# Tuning a nanobody against a Carangaria CARD protein

Our starting design was a nanobody that sat against a mostly helical face of its target, a CARD domain-containing protein from Carangaria. Every structure and outcome you will meet here was predicted by computer, and none was measured in an assay.

The target sequence: MASKNLASVRTDFIDSVSEPLLHKLLDKLLECKVVTQDELEDAGTQKTRADKARVVINTVLRKGPKACAALIAALCEEDQCLSTKLKLM

The starting nanobody, numbered sequentially along its chain: QVQLVESGGALVQPGGSLRLSCAASGFTSRPLIIRWYRQAPGKEREWVAGMLVSKNLTSYEDSVKGRFTISRDDARNTVYLQMNSLKPEDTAVYYCNVLDDSDYWGQGTQVTVSS

Backbone model:
């Protein structure tokens, strides 16, 4: 289950994801209509990289398996190294 | 009902090659990610290879990189793992995994590499 996959790596995702990658992920999630403009802006108001990462992954986990699958796919597309390290690919 | 059935596992000598197959049925849409895992006796299951289907992007565990190739045949709804230059440490049960909204597993196929 995509939500279980993503939940299992939540801490590692938060610790490892760069701010430029977070911006790319949010753009992809908005394009796919997984997140709303308000949710993208909410993530943007976070003052630290880790808090931004936390908002992104928590939002996606809350939205369910389809949203989780979309984040996993976006991560695989944008950063193969990290997605491989997290064993999400 | 969704099913994944692996086949192609065999006993081979070191340096040999095998091609594993994973026949998928009952899926209503193209998978998002396809993967191969393996589990040696007494060890935890470990990730071997994965593919993001939409972009044909592939990734491999370091110990198999350059030796194993994951691929897919859309017409046959089948996933493959080509394994070359096999070593005794590749001995394991190999599992096919498909991710879409849910996480599906096959039953596994035994690969034994022994001189």
């Amino acid at each position: 289950m995509a939500s279980k996959n993503l939940a299992s790596v939540r801490t590692d995702f938060i610790d490892s994801v760069s701010e430029p990658l977070l911006h790319k992920l949010l753009d992809k999630l908005l394009e796919c209509k997984v997140v709303t403009q308000d949710e993208l802006e909410d993530a943007g108001t976070q003052k630290t990289r880790a808090d931004k990462a936390r908002v992104v992954i928590n939002t996606v986990l809350r939205k369910g398996p389809k949203a989780c699958a979309a984040l996993i796919a976006a991560l695989c597309e944008e950063d193969q190294c990290l997605s491989t390290k997290l064993k999400l690919m | 009902q969704v099913q994944l059935v692996e086949s192609g596992g065999a006993l081979v000598q070191p340096g040999g090659s095998l091609r594993l197959s994973c026949a998928a049925s009952g899926f209503t849409s193209r998978p998002l990610i396809i993967r191969w895992y393996r589990q040696a006796p007494g060890k935890e299951r470990e990730w071997v290879a994965g593919m993001l289907v939409s972009k044909n992007l592939t990734s491999y565990e370091d110990s198999v990189k350059g030796r194993f190739t994951i691929s897919r045949d859309d017409a046959r709804n089948t996933v493959y793992l080509q394994m070359n230059s096999l070593k005794p440490e590749d001995t394991a049960v190999y599992y096919c995994n498909v991710l879409d909204d849910s996480d599906y597993w096959g039953q596994g196929t035994q690969v034994t590499v022994s001189s």

In CDR1, Leu32 rested on the target's Ala69 and Ala73, Ile33 touched its Met89, and Arg35 hydrogen-bonded to its Asn5 and Leu88 backbone. CDR2 covered the target from Ala73 to Thr84, with framework Trp47 alongside. CDR3 reached the target's N-terminus, Lys66 and Ile72. Each new design was made from the best so far, the current lead.

## K55R and D103E

Predicted binding affinity following K55R and D103E turned out essentially unchanged. In CDR2, arginine leaned on the target's Glu77 just as lysine had. In CDR3, glutamate kept the hydrogen bond to the target's Met1 backbone and added one to Asn5, while the binder's Arg35 slipped off Met89. Both mutations preserved charge, and neither was kept.

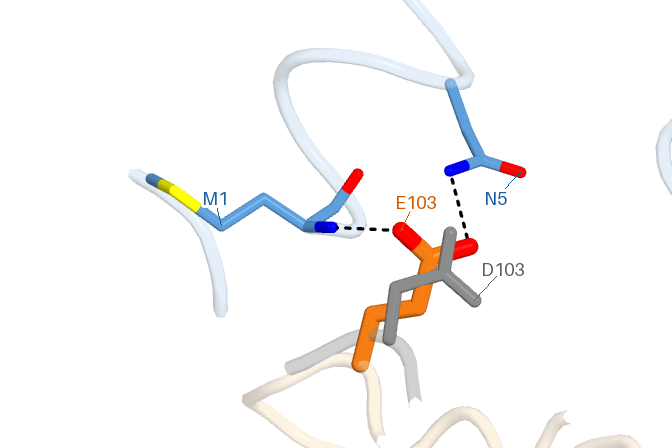
D103E beside the target's Met1 and Asn5, with the old side chain gray, the new one orange and target residues blue. These views use one predicted model apiece and draw its polar contacts as dashes; the description keeps to bonds found in a majority of the models.

## L32I

The L32I mutant was classed as affinity-neutral in the prediction. Isoleucine held the target's Ala73 but let go of Ala69. Elsewhere, the binder's Leu52 reached Met89 and its Arg35 lost the bond to Asn5. A differently branched hydrophobe apparently served about as well, so the lead stood.

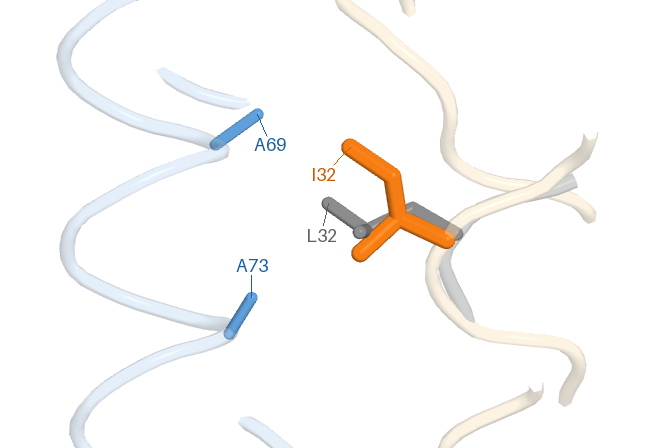
L32I with the target's Ala69 and Ala73.

## R35N and S102D

Judged against the current lead, the R35N and S102D variant's predicted hold on the target was far looser. No reliable pose emerged. Arg35 had linked the target's Asn5, Leu88 and Met89, a span asparagine is probably too short to cover, whereas Ser102 had only grazed Met1. That made the arginine the likelier loss, though the pairing could not prove it.

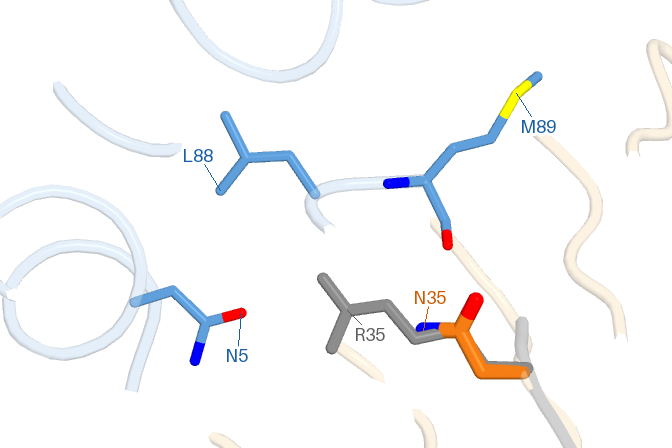
R35N overlaid on the earlier pose, with the target's Asn5, Leu88 and Met89.

## G50W and L52F

Following G50W and L52F, computed affinity came out far lower. The complex could not be placed with confidence. In CDR2, Gly50 had just brushed the target's Met89, and Leu52 had nestled against Ala73, Cys76 and Glu77. Two aromatic rings may have overfilled that space, although either could have been responsible.

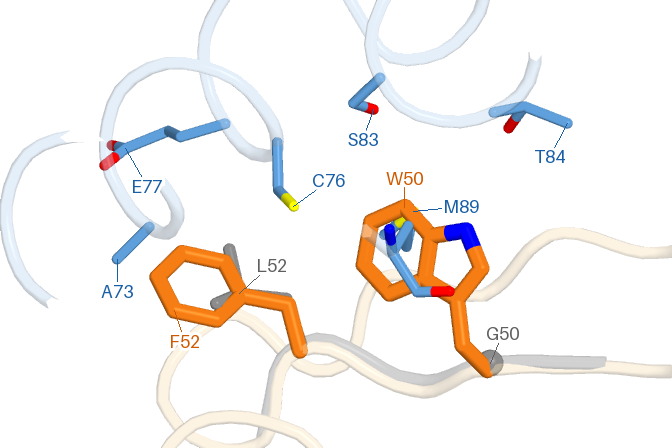
G50W and L52F overlaid on the earlier pose, with the target's Ala73, Cys76, Glu77, Ser83, Thr84 and Met89.

## L32Y

The prediction classified the L32Y mutant as affinity-neutral. Tyrosine kept the target's Ala73 and gave up Ala69. The binder gained contacts with Cys76 and Ala2, but lost hydrogen bonds to Asn5 and Gln80. Position 32 seemed to have room for a ring without profiting from it, and leucine stayed.

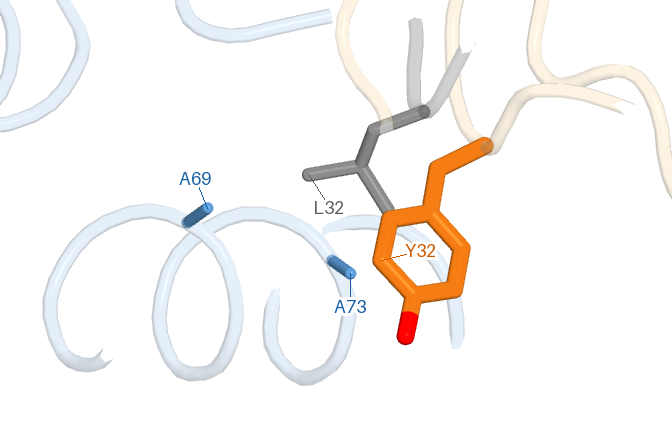
L32Y with the target's Ala69 and Ala73.

## L32D

Against the current lead, the L32D variant's modelled grip was much looser. Leucine's packing on the target's Ala69 and Ala73 gave way to no dependable pose at all. Alanine side chains offer a carboxylate nothing in exchange for the water it sheds. With isoleucine and tyrosine both tolerated, this position appeared to care more about nonpolar surface than exact shape.

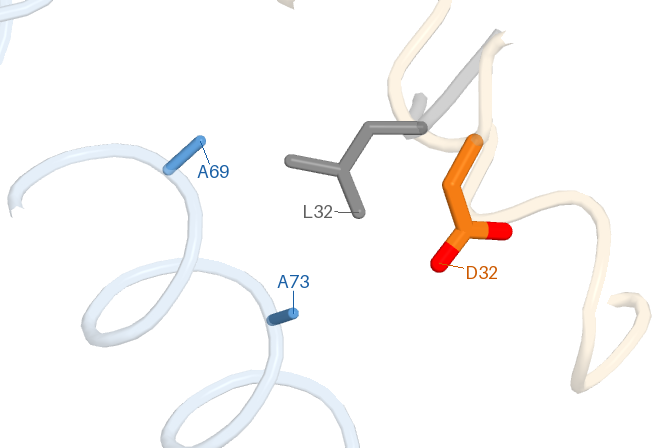
L32D with the target's Ala69 and Ala73.

## L52Q

Predicted affinity after L52Q turned out far lower. Again the binder found no convincing placement. Leucine had covered the target's Ala73 and Cys76 and leaned on Glu77, and a polar amide presumably suited that largely nonpolar spot poorly. Together with the earlier phenylalanine design, this suggested a preference for a medium-sized aliphatic side chain.

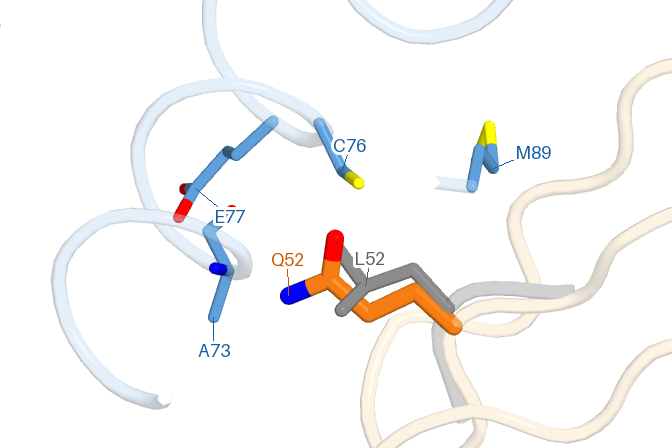
L52Q overlaid on the earlier pose, with the target's Ala73, Cys76, Glu77 and Met89.

## S29D and L99E

The S29D and L99E mutant fell in the affinity-neutral class, as computed. Position 29 in CDR1 made no lasting target contact either way. In CDR3, glutamate traded leucine's packing on the target's Ala2 and Ile72 for a hydrogen bond to Asn5. Meanwhile, the binder's Arg35 lost Asn5 and its Leu32 lost Ala73. The exchange seemed to break even, and we still had our original lead.

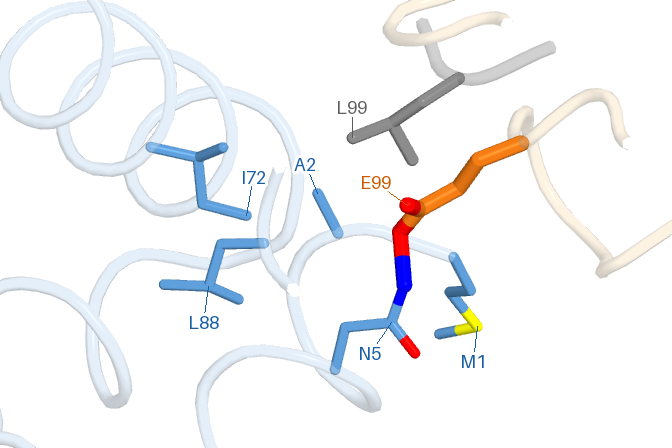
L99E with the target's Met1, Ala2, Asn5, Ile72 and Leu88.

## I33L

Compared with the current lead, the I33L variant's predicted hold was firmer. Isoleucine had packed only on the target's Met89, while leucine reached Cys76 as well. Moving the branch one carbon outward probably let the same atoms fit better between these sulfur-bearing side chains. This design became the lead.

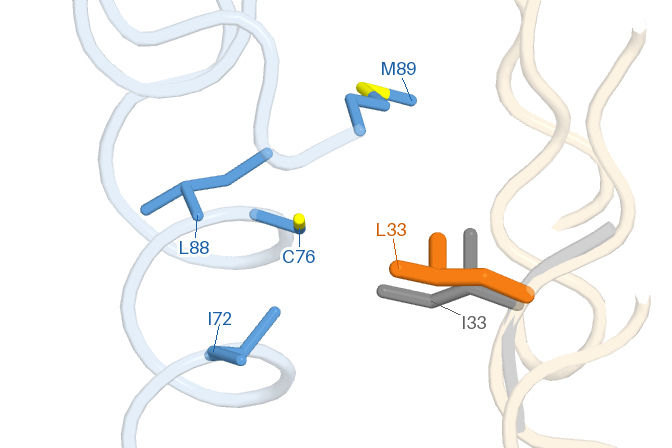
I33L with the target's Ile72, Cys76, Leu88 and Met89.

## D101Q

Modelled affinity following D101Q was about the same. Glutamine lay against the target's Lys66, as aspartate had. You might expect an acid beside a lysine to matter, but this contact apparently did not depend on charge. Asp101 remained.

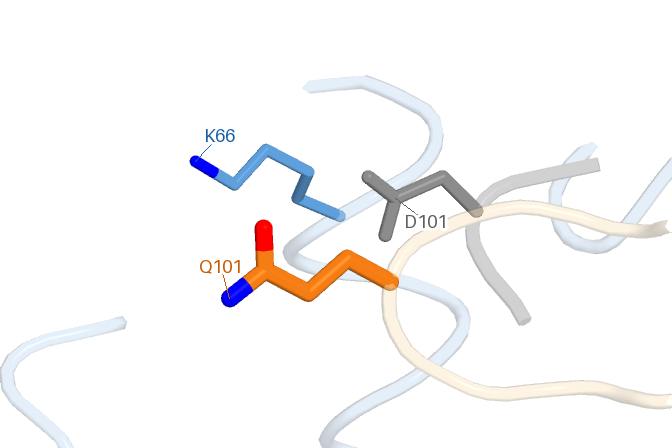
D101Q with the target's Lys66.

## D101S and D103N

For the D101S and D103N mutant, the predicted classification was affinity-reducing. Serine still touched the target's Lys66. Asn103 still packed on Met1, but the hydrogen bond to that backbone was gone. Since glutamate had preserved the bond, a carboxylate at 103 seemed useful, though the serine may have shared the blame.

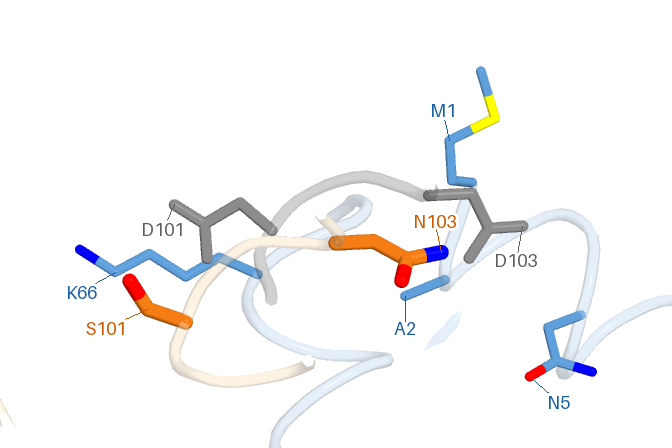
D101S and D103N with the target's Met1, Ala2, Asn5 and Lys66.

## I34Y and S102D

Judged against the current lead, the I34Y and S102D variant was predicted to hold more firmly. Neither residue at CDR1 position 34 made steady target contact. In CDR3, Ser102 had made none either, but Asp102 hydrogen-bonded to the target's Ala2 backbone and packed on Pro65. Carboxylates suit the exposed backbone NH groups at the start of a helix, although an indirect contribution from tyrosine remained possible.

Both mutations entered the lead. Seeing Asp102 accommodated here also strengthened the suspicion that R35N had undone the earlier pair.

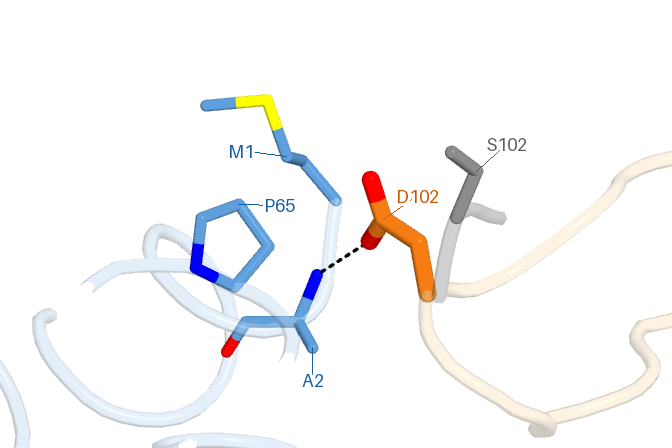
S102D with the target's Met1, Ala2 and Pro65.

## D103Y

Computed affinity following D103Y turned out lower. Aspartate had been bonded to the target's Met1 and Ala2 backbone. Tyrosine left them to pack on Asn5 and Ile72 and bond to the Leu88 backbone. The binder's Arg35 lost Asn5 and Leu88, shifting to Lys87, while Leu33 lost Cys76 and Lys55 drew near the target's like-charged Lys28. The ring seemed to disturb more than it added, and Asp103 stayed.

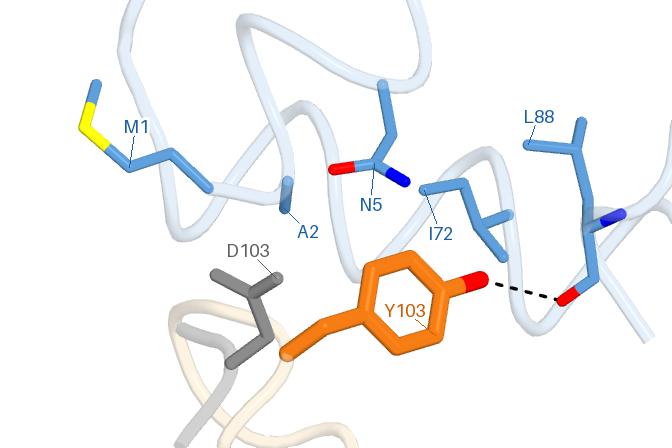
D103Y with the target's Met1, Ala2, Asn5, Ile72 and Leu88.

## D100S

The D100S mutant was classified as strongly affinity-enhancing in the prediction. Yet serine, like aspartate, only skimmed the target's Ala69, and the visible gain lay elsewhere, in a hydrogen bond from the binder's Ser59 to Gln80. Those contacts hardly explained so large a change. Perhaps removing one acid from a run of aspartates eased repulsion within CDR3. This became the lead.

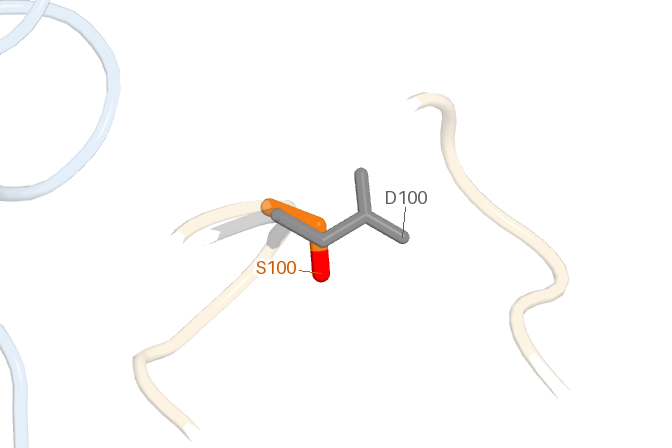
D100S, with no target residue close enough to be drawn.

## L33F

Beside the current lead, the L33F variant's expected hold was far looser. Leucine had fitted against the target's Cys76 and Met89, but phenylalanine yielded no trustworthy pose. All three residues tried here were hydrophobic, so shape probably decided matters, with isoleucine fitting, leucine fitting better and a rigid ring proving too bulky.

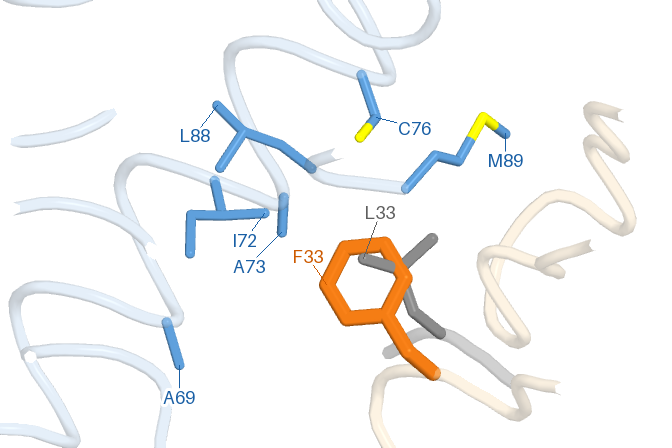
L33F with the target's Ala69, Ile72, Ala73, Cys76, Leu88 and Met89.

## G50M

Predicted affinity with G50M came out lower. Methionine packed on the target's Cys76 and Met89, where glycine had scarcely made contact. Despite some new contacts nearby, the binder's Leu33 lost Met89, Arg35 lost Asn5 and Trp47 lost Thr84, while Lys55 approached the target's Lys28. As the tryptophan design had hinted, bulk here probably took space the neighbors needed. Glycine was retained.

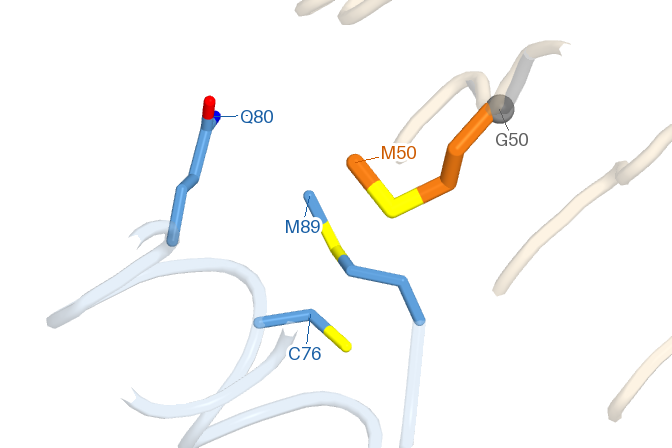
G50M with the target's Cys76, Gln80 and Met89, the previous binder overlaid on the new pose.

## L57T and S100M

The L57T and S100M mutant was computed to be affinity-neutral. In CDR2, threonine replaced leucine's packing on the target's Gln80 with a hydrogen bond, while the binder's Ser59 lost its own bond to that residue. Met100 only skimmed Ala69, suggesting that the earlier gain came from losing aspartate more than from serine itself. The lead did not change.

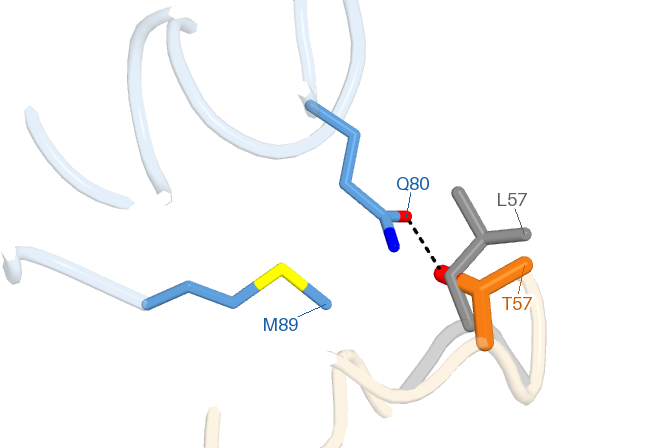
L57T with the target's Gln80 and Met89.

## What this target wants

The best design carried I33L, I34Y, D100S and S102D. It had a confidently modelled interface and was predicted to bind far better than the start.

Its sequence: QVQLVESGGALVQPGGSLRLSCAASGFTSRPLLYRWYRQAPGKEREWVAGMLVSKNLTSYEDSVKGRFTISRDDARNTVYLQMNSLKPEDTAVYYCNVLSDDDYWGQGTQVTVSS

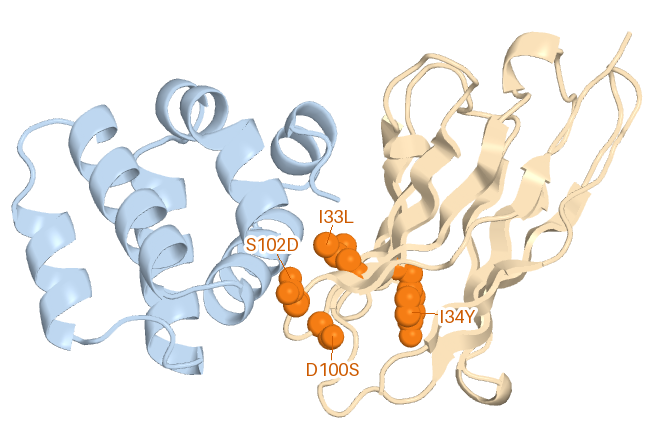
The whole final complex, target pale blue and binder pale orange, with side chains that differ from the start as orange spheres.

The predictions favor a closely fitted nonpolar center. That means leucine at binder positions 33 and 52, against the target's Cys76, Met89 and Glu77, glycine at 50 to leave room, and a hydrophobic or aromatic residue at 32 over Ala73.

Around that center, they favor keeping Arg35 to reach the target's Asn5 and Leu88, with Trp47 and Ser59 by Thr84 and Met89, though those last two binder residues were never varied. In CDR3, they favor acids at 102 and 103, facing the target's N-terminal backbone, and an uncharged residue at 100. The evidence for 35 and 102, like that for Tyr34, came only from paired mutations. Positions 55, 57, 99 and 101 looked more forgiving.

The changes to avoid, by these predictions, are charge at 32, a polar side chain at 52, bulk at 33 or 50, a shortened side chain at 35 and loss of the acid at 103.